# Shaping a minibinder against a metal-sensitive transcriptional regulator

The target was a bacterial metal-sensitive transcriptional regulator: MTTKKALNTAVYTASLADDEQMVALIKRVKRASGQLNAVVRMLEEGRPCPDVVTQMSAVSKAVHTAAFTLIASKLQECLSDPNEHHAEATQQLQKLFLQLA

The starting design was a 64-residue minibinder: MEEYKKMLKEAKTIEELKEVSEEVFRKIYKILDEGEMDLEEVAELFDILVQIGEAMEKLREEQQ

This is the structural model for those sequences.
């Protein structure tokens, strides 16, 4: 790594400055992954459609919440960085939210 | 929501803008933790954050 002052890349990386926040976020995504595997089993077992759809809805919500939490965390990181191009970075992160919503 | 827009309008320094953003983030995280997620409200709060970022950049340019 020879680049000390790369272009402001907060928007382009998934990593968070706080490792504890990243561990918690990954744990939420892993939980959602487990819930999705449960949906697969429900389909294989021939469970009633309402049961499957309810569980699918829970998975979708869990994934969206994780994604929005990541975007919010990056926005917070951007606004706390005095060297960031705040207007451009916040507009790009807002775009990501709108794509998922 | 109108309270955040008023706080933003009254903020005159980078520090005051950071304080407004902290209030907005607290609200966003609260909404994300609730069972019924109001995406329209989150979108409006993100728009306020964009305006905060624009205000911060404008203030930095004025100090040049």
């Amino acid at each position: 790594m020879t680049t000390k002052k790369a272009l402001n890349t907060a928007v382009y990386t998934a990593s968070l400055a706080d490792d504890e926040q990243m561990v918690a976020l990954i744990k939420r995504v892993k939980r959602a992954s487990g819930q999705l595997n449960a949906v697969v089993r429900m389909l294989e077992e021939g469970r009633p459609c309402p049961d499957v759809v309810t569980q699918m809805s829970a998975v979708s919500k869990a994934v969206h919440t994780a994604a929005f939490t990541l975007i919010a965390s990056k926005l917070q990181e951007c606004l706390s960085d005095p060297n960031e191009h705040h207007a451009e970075a916040t507009q790009q992160l807002q775009k990501l939210f709108l794509q998922l919503a | 929501m109108e309270e955040y827009k008023k706080m933003l309008k009254e903020a005159k320094t980078i520090e005051e803008l950071k304080e407004v953003s902290e209030e907005v983030f607290r609200k966003i995280y609260k909404i994300l933790d609730e069972g019924e997620m109001d995406l329209e409200e989150v979108a409006e709060l993100f728009d306020i954050l964009v305006q905060i970022g624009e205000a911060m950049e404008k203030l930095r340019e004025e100090q040049q």

The binder's second and third helices and their connecting loop lay against a mostly helical target surface. This site included hydrophobic Phe68, Leu75 and Phe97, polar Gln91 and Gln94, and a turn around His86. All structures and binding outcomes here were computed, not measured.

## The third helix and its neighbors

Round 1 combined F46L and E57L. Binder Phe46 had packed against target Ile71, Ala72, Leu75 and Phe97, while binder Glu57 hydrogen-bonded to the target's Ala87 backbone. The variant was predicted to perform far worse than the starting design. No reliable pose emerged, and neither mutation could be blamed individually.

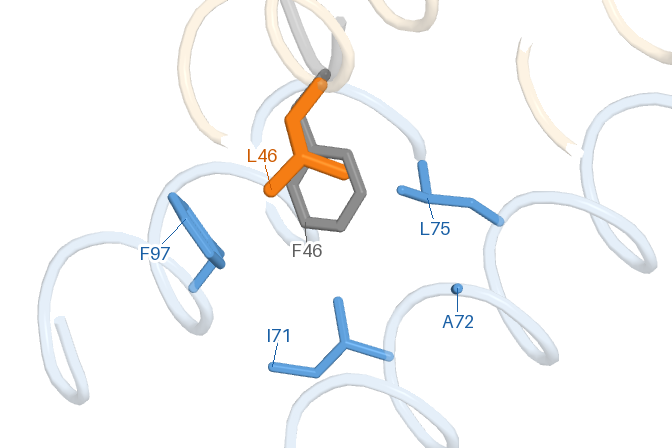
F46L overlaid on the earlier pose near Ile71, Ala72, Leu75 and Phe97, with the old side chain gray, the new orange and target residues blue. In every panel, a dashed line is a polar contact in that particular model; the text goes by what most predictions agree on, which may be fewer bonds.

Round 2 made V50E, replacing a valine nestled against target Thr90, Gln91 and Gln94. Predicted binding went down. The glutamate retained only Thr90, and binder Glu54 lost its hydrogen bond to target Gln91. A compact, uncharged side chain probably suited this spot better.

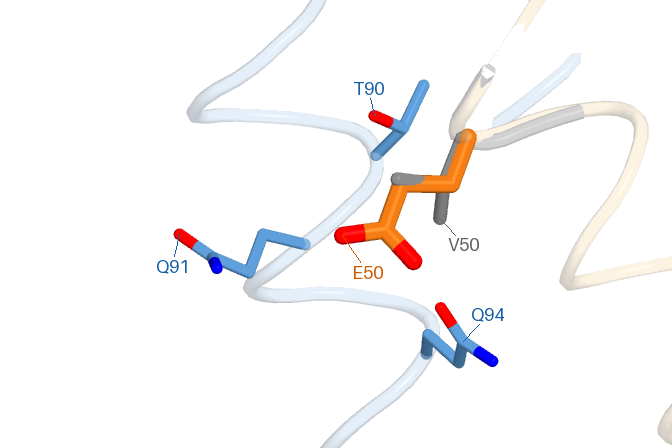
V50E beside target Thr90, Gln91 and Gln94.

Round 3 paired E36F, at a loop glutamate grazing target Lys61, with V50P at the same valine. Binding was expected to weaken sharply. The complex could not be modeled confidently. Proline may have distorted the helix, although its effect was not isolated.

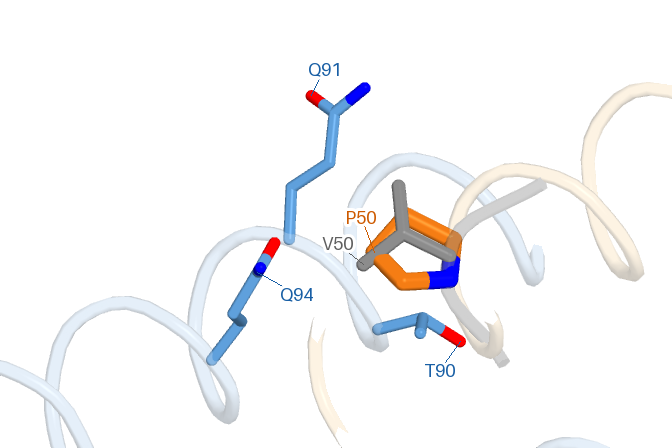
V50P with target Thr90, Gln91 and Gln94.

Round 4 introduced A43Y and E54R. Binder Ala43 had touched target Phe97, and binder Glu54 had packed on target Ala87 and hydrogen-bonded to Gln91. The variant likely ranked below the best design so far, still the original. Tyrosine additionally reached target Leu98, but arginine lost the hydrogen bond, which may have outweighed that gain.

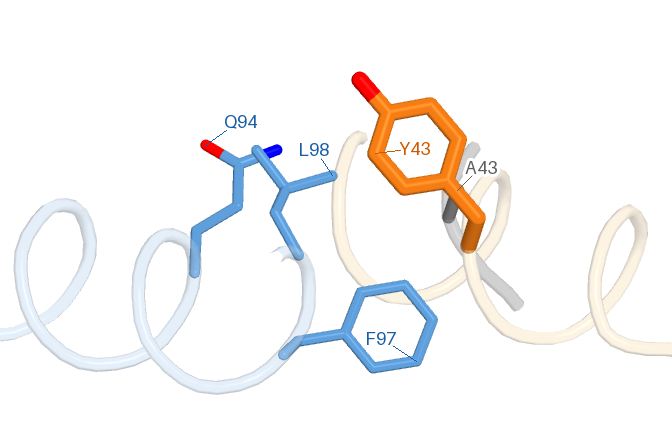
A43Y near target Gln94, Phe97 and Leu98.

Round 5 combined Y29F and D47W. Binder Tyr29 had packed on target Ala72 and Gln76, hydrogen-bonding to the latter, while binder Asp47 skimmed target Gln94. When modeled, the complex was destabilized. Without a dependable pose, the missing hydroxyl and the added bulk both remained possible causes.

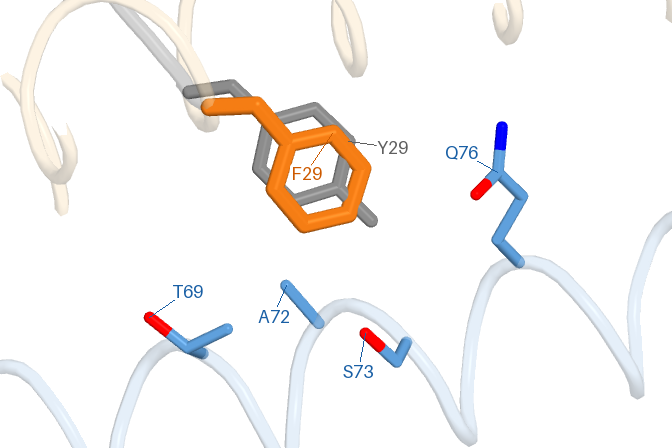
Y29F near target Thr69, Ala72, Ser73 and Gln76.

Round 6 made G53W, at a glycine lying just within reach of target Leu79, His86, Ala87 and Thr90. Predicted affinity fell steeply. No convincing pose was found, suggesting that tryptophan needed more room than this close approach allowed.

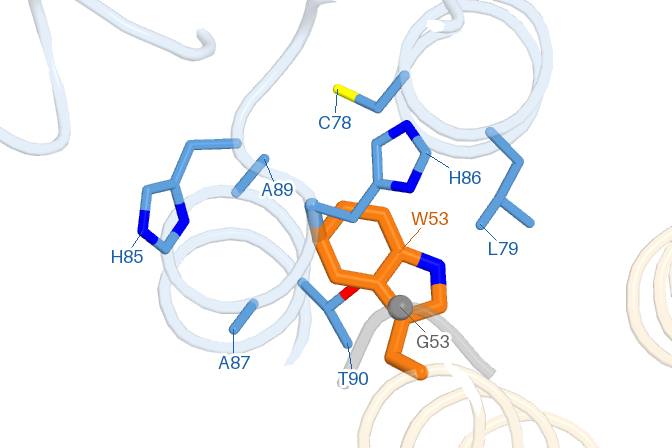
G53W amid target Leu79, His86, Ala87, Thr90 and their neighbors.

## The loop and the hydrophobic patch

Round 7 made G35D in the loop, where the glycine's backbone had hydrogen-bonded to target Lys61. The variant was predicted to outperform the starting design and became the best design so far. Aspartate only brushed Lys61, so direct contacts did not explain the gain, though attraction between opposite charges may have helped.

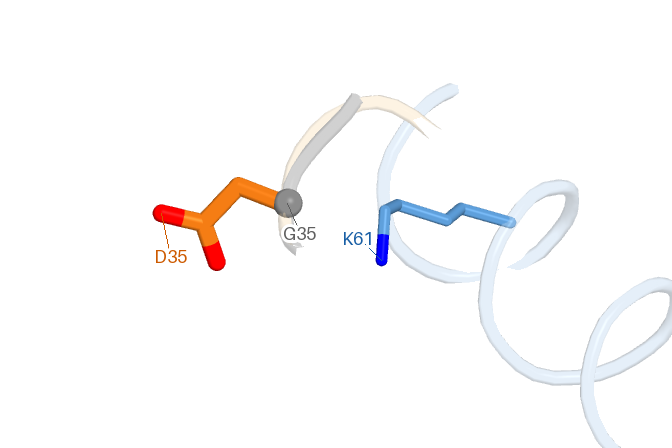
G35D beside target Lys61.

Round 8 combined M37L and F46I. Binder Met37 had rested on target Thr65 and Phe68, and binder Phe46 on target Ile71, Ala72, Leu75 and Phe97. Predicted binding went up, and both mutations were kept. Leucine retained Phe68, while isoleucine met Leu75, Gln94 and Phe97. These branched side chains may have fitted more comfortably, but their contributions were not separated.

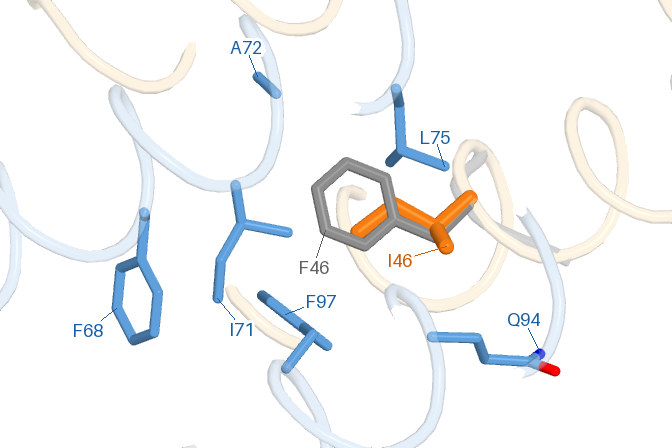
F46I among target Phe68, Ile71, Ala72, Leu75, Gln94 and Phe97.

## The second helix and the target's turn

Round 9 paired F25L with R60K. Binder Phe25 had covered target Leu75, Gln76 and Leu79, while binder Arg60 by now only grazed target Pro82 and His86. Binding was expected to strengthen, and the pair was carried forward. Leucine kept Gln76, and binder Ser21 and Met56 gained contact with target Leu79. Lysine hydrogen-bonded to target His86 and the Pro82 and Glu84 backbones, as arginine originally had. Together the mutations plausibly let the helices settle better.

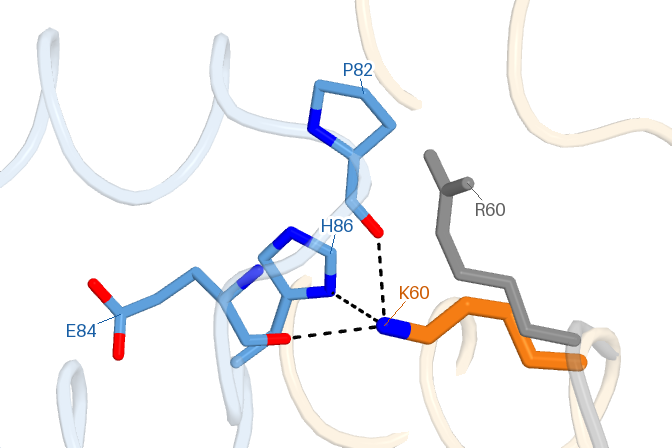
R60K with target Pro82, Glu84 and His86.

Round 10 introduced I28W and V42L. Binder Ile28 had scarcely reached target Ala72, and binder Val42 had packed on target Phe97. The variant likely ranked above the best design so far, and replaced it. Tryptophan packed against target Phe68, Ala72 and Phe97 and hydrogen-bonded to the Phe68 backbone, while leucine touched both phenylalanines. Fuller coverage of this hydrophobic patch apparently outweighed hydrogen bonds lost by binder Tyr29 and Asp47.

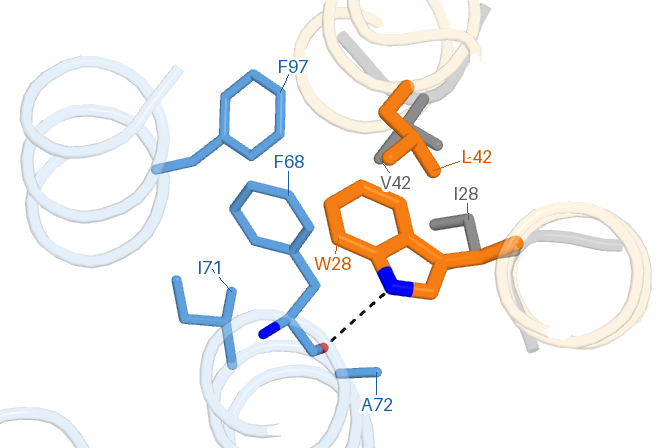
I28W and V42L against target Phe68, Ile71, Ala72 and Phe97.

## Along the loop and third helix

Round 11 combined L37D and L49Q. Binder Leu37 had packed on target Lys61, His64 and Phe68, whereas binder Leu49 lightly touched target Leu75, Leu79 and Thr90. The modeled complex was destabilized. Glutamine packed on Leu75, but aspartate merely skimmed Lys61, and binder Glu34 lost its backbone hydrogen bond to that lysine. Uncovering the target's aromatic side chains was a plausible cost.

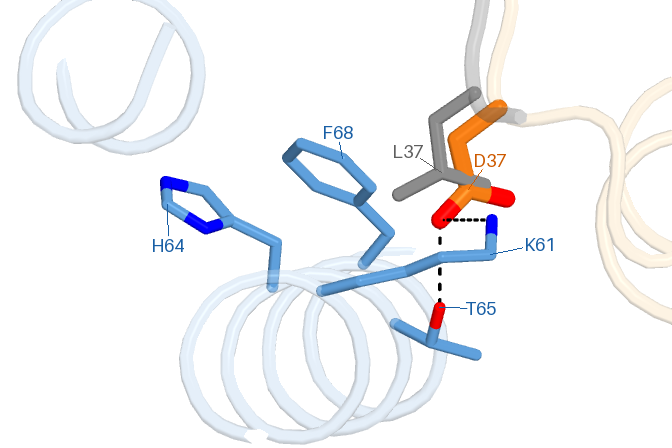
L37D near target Lys61, His64, Thr65 and Phe68.

Round 12 paired G53Y with E57L. Binder Gly53 had sat lightly against the target's turn, and binder Glu57 had hydrogen-bonded to the target's Ala87 backbone. Predicted affinity fell. Tyrosine packed widely from target Cys78 to Thr90 and hydrogen-bonded to the Asn83 and Ala87 backbones, while leucine met Asn83. However, Glu57's bond was gone, and binder Glu61 sat near the like-charged target Glu84. The extra contacts may have come at the price of a poorer overall fit.

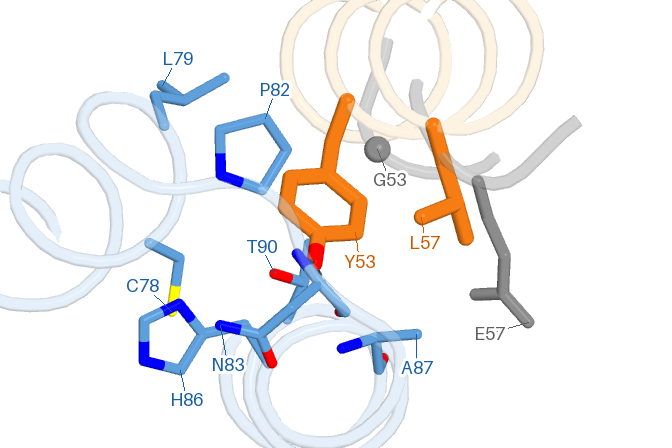
G53Y and E57L by target Leu79, Pro82, Asn83, His86, Ala87 and Thr90.

Round 13 combined L49K and V50Y. Binder Leu49 had bordered target Leu75, Leu79 and Thr90, and binder Val50 had packed on target Thr90, Gln91 and Gln94. The variant was predicted to perform far worse than the best design so far. No trustworthy pose resulted. A charge near the target's leucines, a bulky ring in the valine's place, or both could have been responsible.

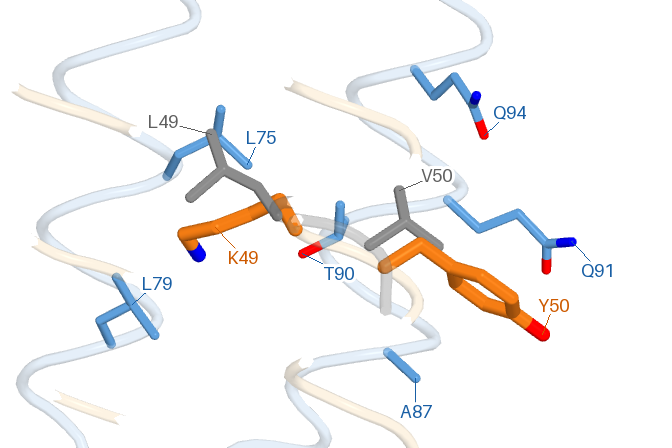
V50Y and L49K facing target Leu75, Leu79, Ala87, Thr90, Gln91 and Gln94.

Round 14 made D47Q, at an aspartate in marginal contact with target Gln94. Predicted binding stayed about level, and the mutation was not kept. Glutamine hydrogen-bonded to Gln94, but such a bond may do little more than replace one to water.

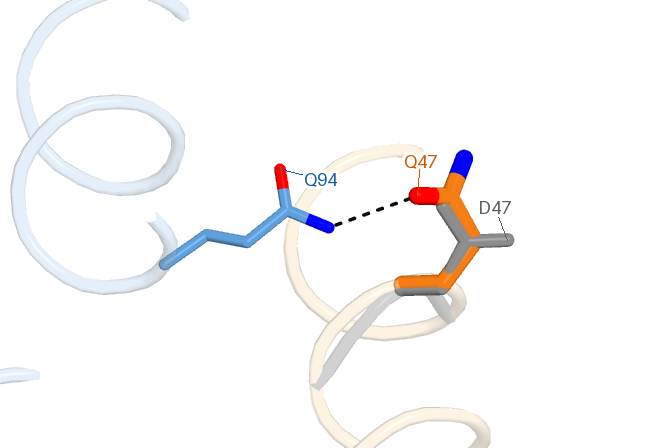
D47Q beside target Gln94.

Round 15 paired I52E with E54R. Binder Ile52 had grazed target Leu79, and binder Glu54 had touched target Ala87 and hydrogen-bonded to Gln91. Binding was expected to weaken, so neither was retained. Both replacements made only faint contact. As in round 4, the Gln91 bond disappeared, implicating E54R without isolating it.

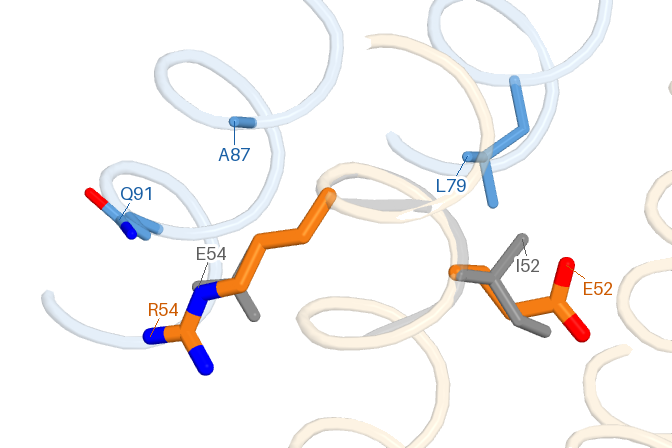
E54R and I52E near target Leu79, Ala87 and Gln91.

Round 16 made I46S, replacing an isoleucine packed against target Leu75, Gln94 and Phe97. The variant likely ranked alongside the best design so far and was not adopted. Serine exchanged that packing for a hydrogen bond to Gln94. Perhaps binder Trp28 and Leu42 already covered enough of the hydrophobic patch.

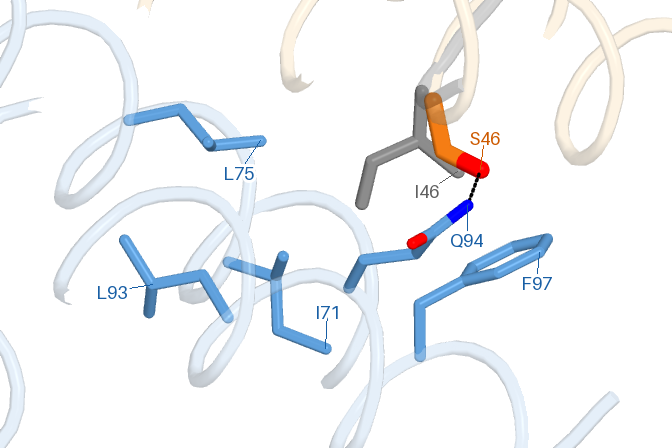
I46S among target Ile71, Leu75, Leu93, Gln94 and Phe97.

## What the target wants from a binder

The overall best design came from round 10 and carried F25L, I28W, G35D, M37L, V42L, F46I and R60K. It was predicted to bind far better than the starting design, with a confidently modeled interface.

Its sequence was: MEEYKKMLKEAKTIEELKEVSEEVLRKWYKILDEDELDLEELAELIDILVQIGEAMEKLKEEQQ

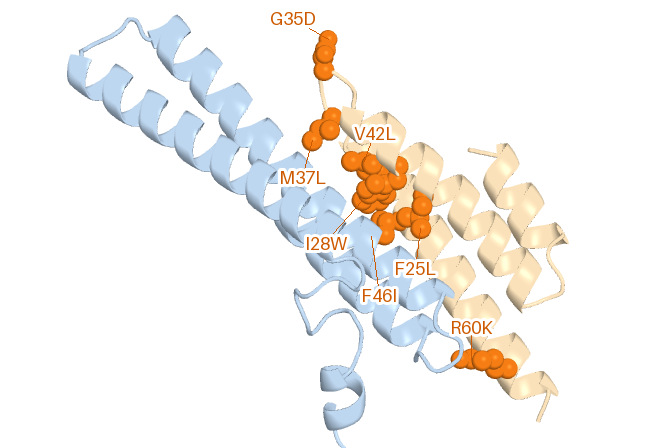
The final complex, with the target pale blue, the binder pale orange and side chains differing from the start as orange spheres.

The predictions favored hydrophobic coverage of target Phe68, Ala72 and Phe97, supplied by binder Trp28 and leucines at 32, 37, 39 and 42. They also favored Asp35 over glycine in the loop, and Leu25 together with Lys60. Position 46 accepted either isoleucine or serine in the improved design.

Farther along the binder, the predictions favored compact Val50, minimal Gly53, and polar side chains reaching specific target partners: Glu54 to Gln91, Glu57 to the Ala87 backbone, and Lys60 to the turn.

They argued against glutamate at binder position 50 and large rings at 53. With less certainty, because the mutations came in pairs, they disfavored proline or tyrosine at 50, charges at 37 or 49, arginine at 54 and leucine at 57.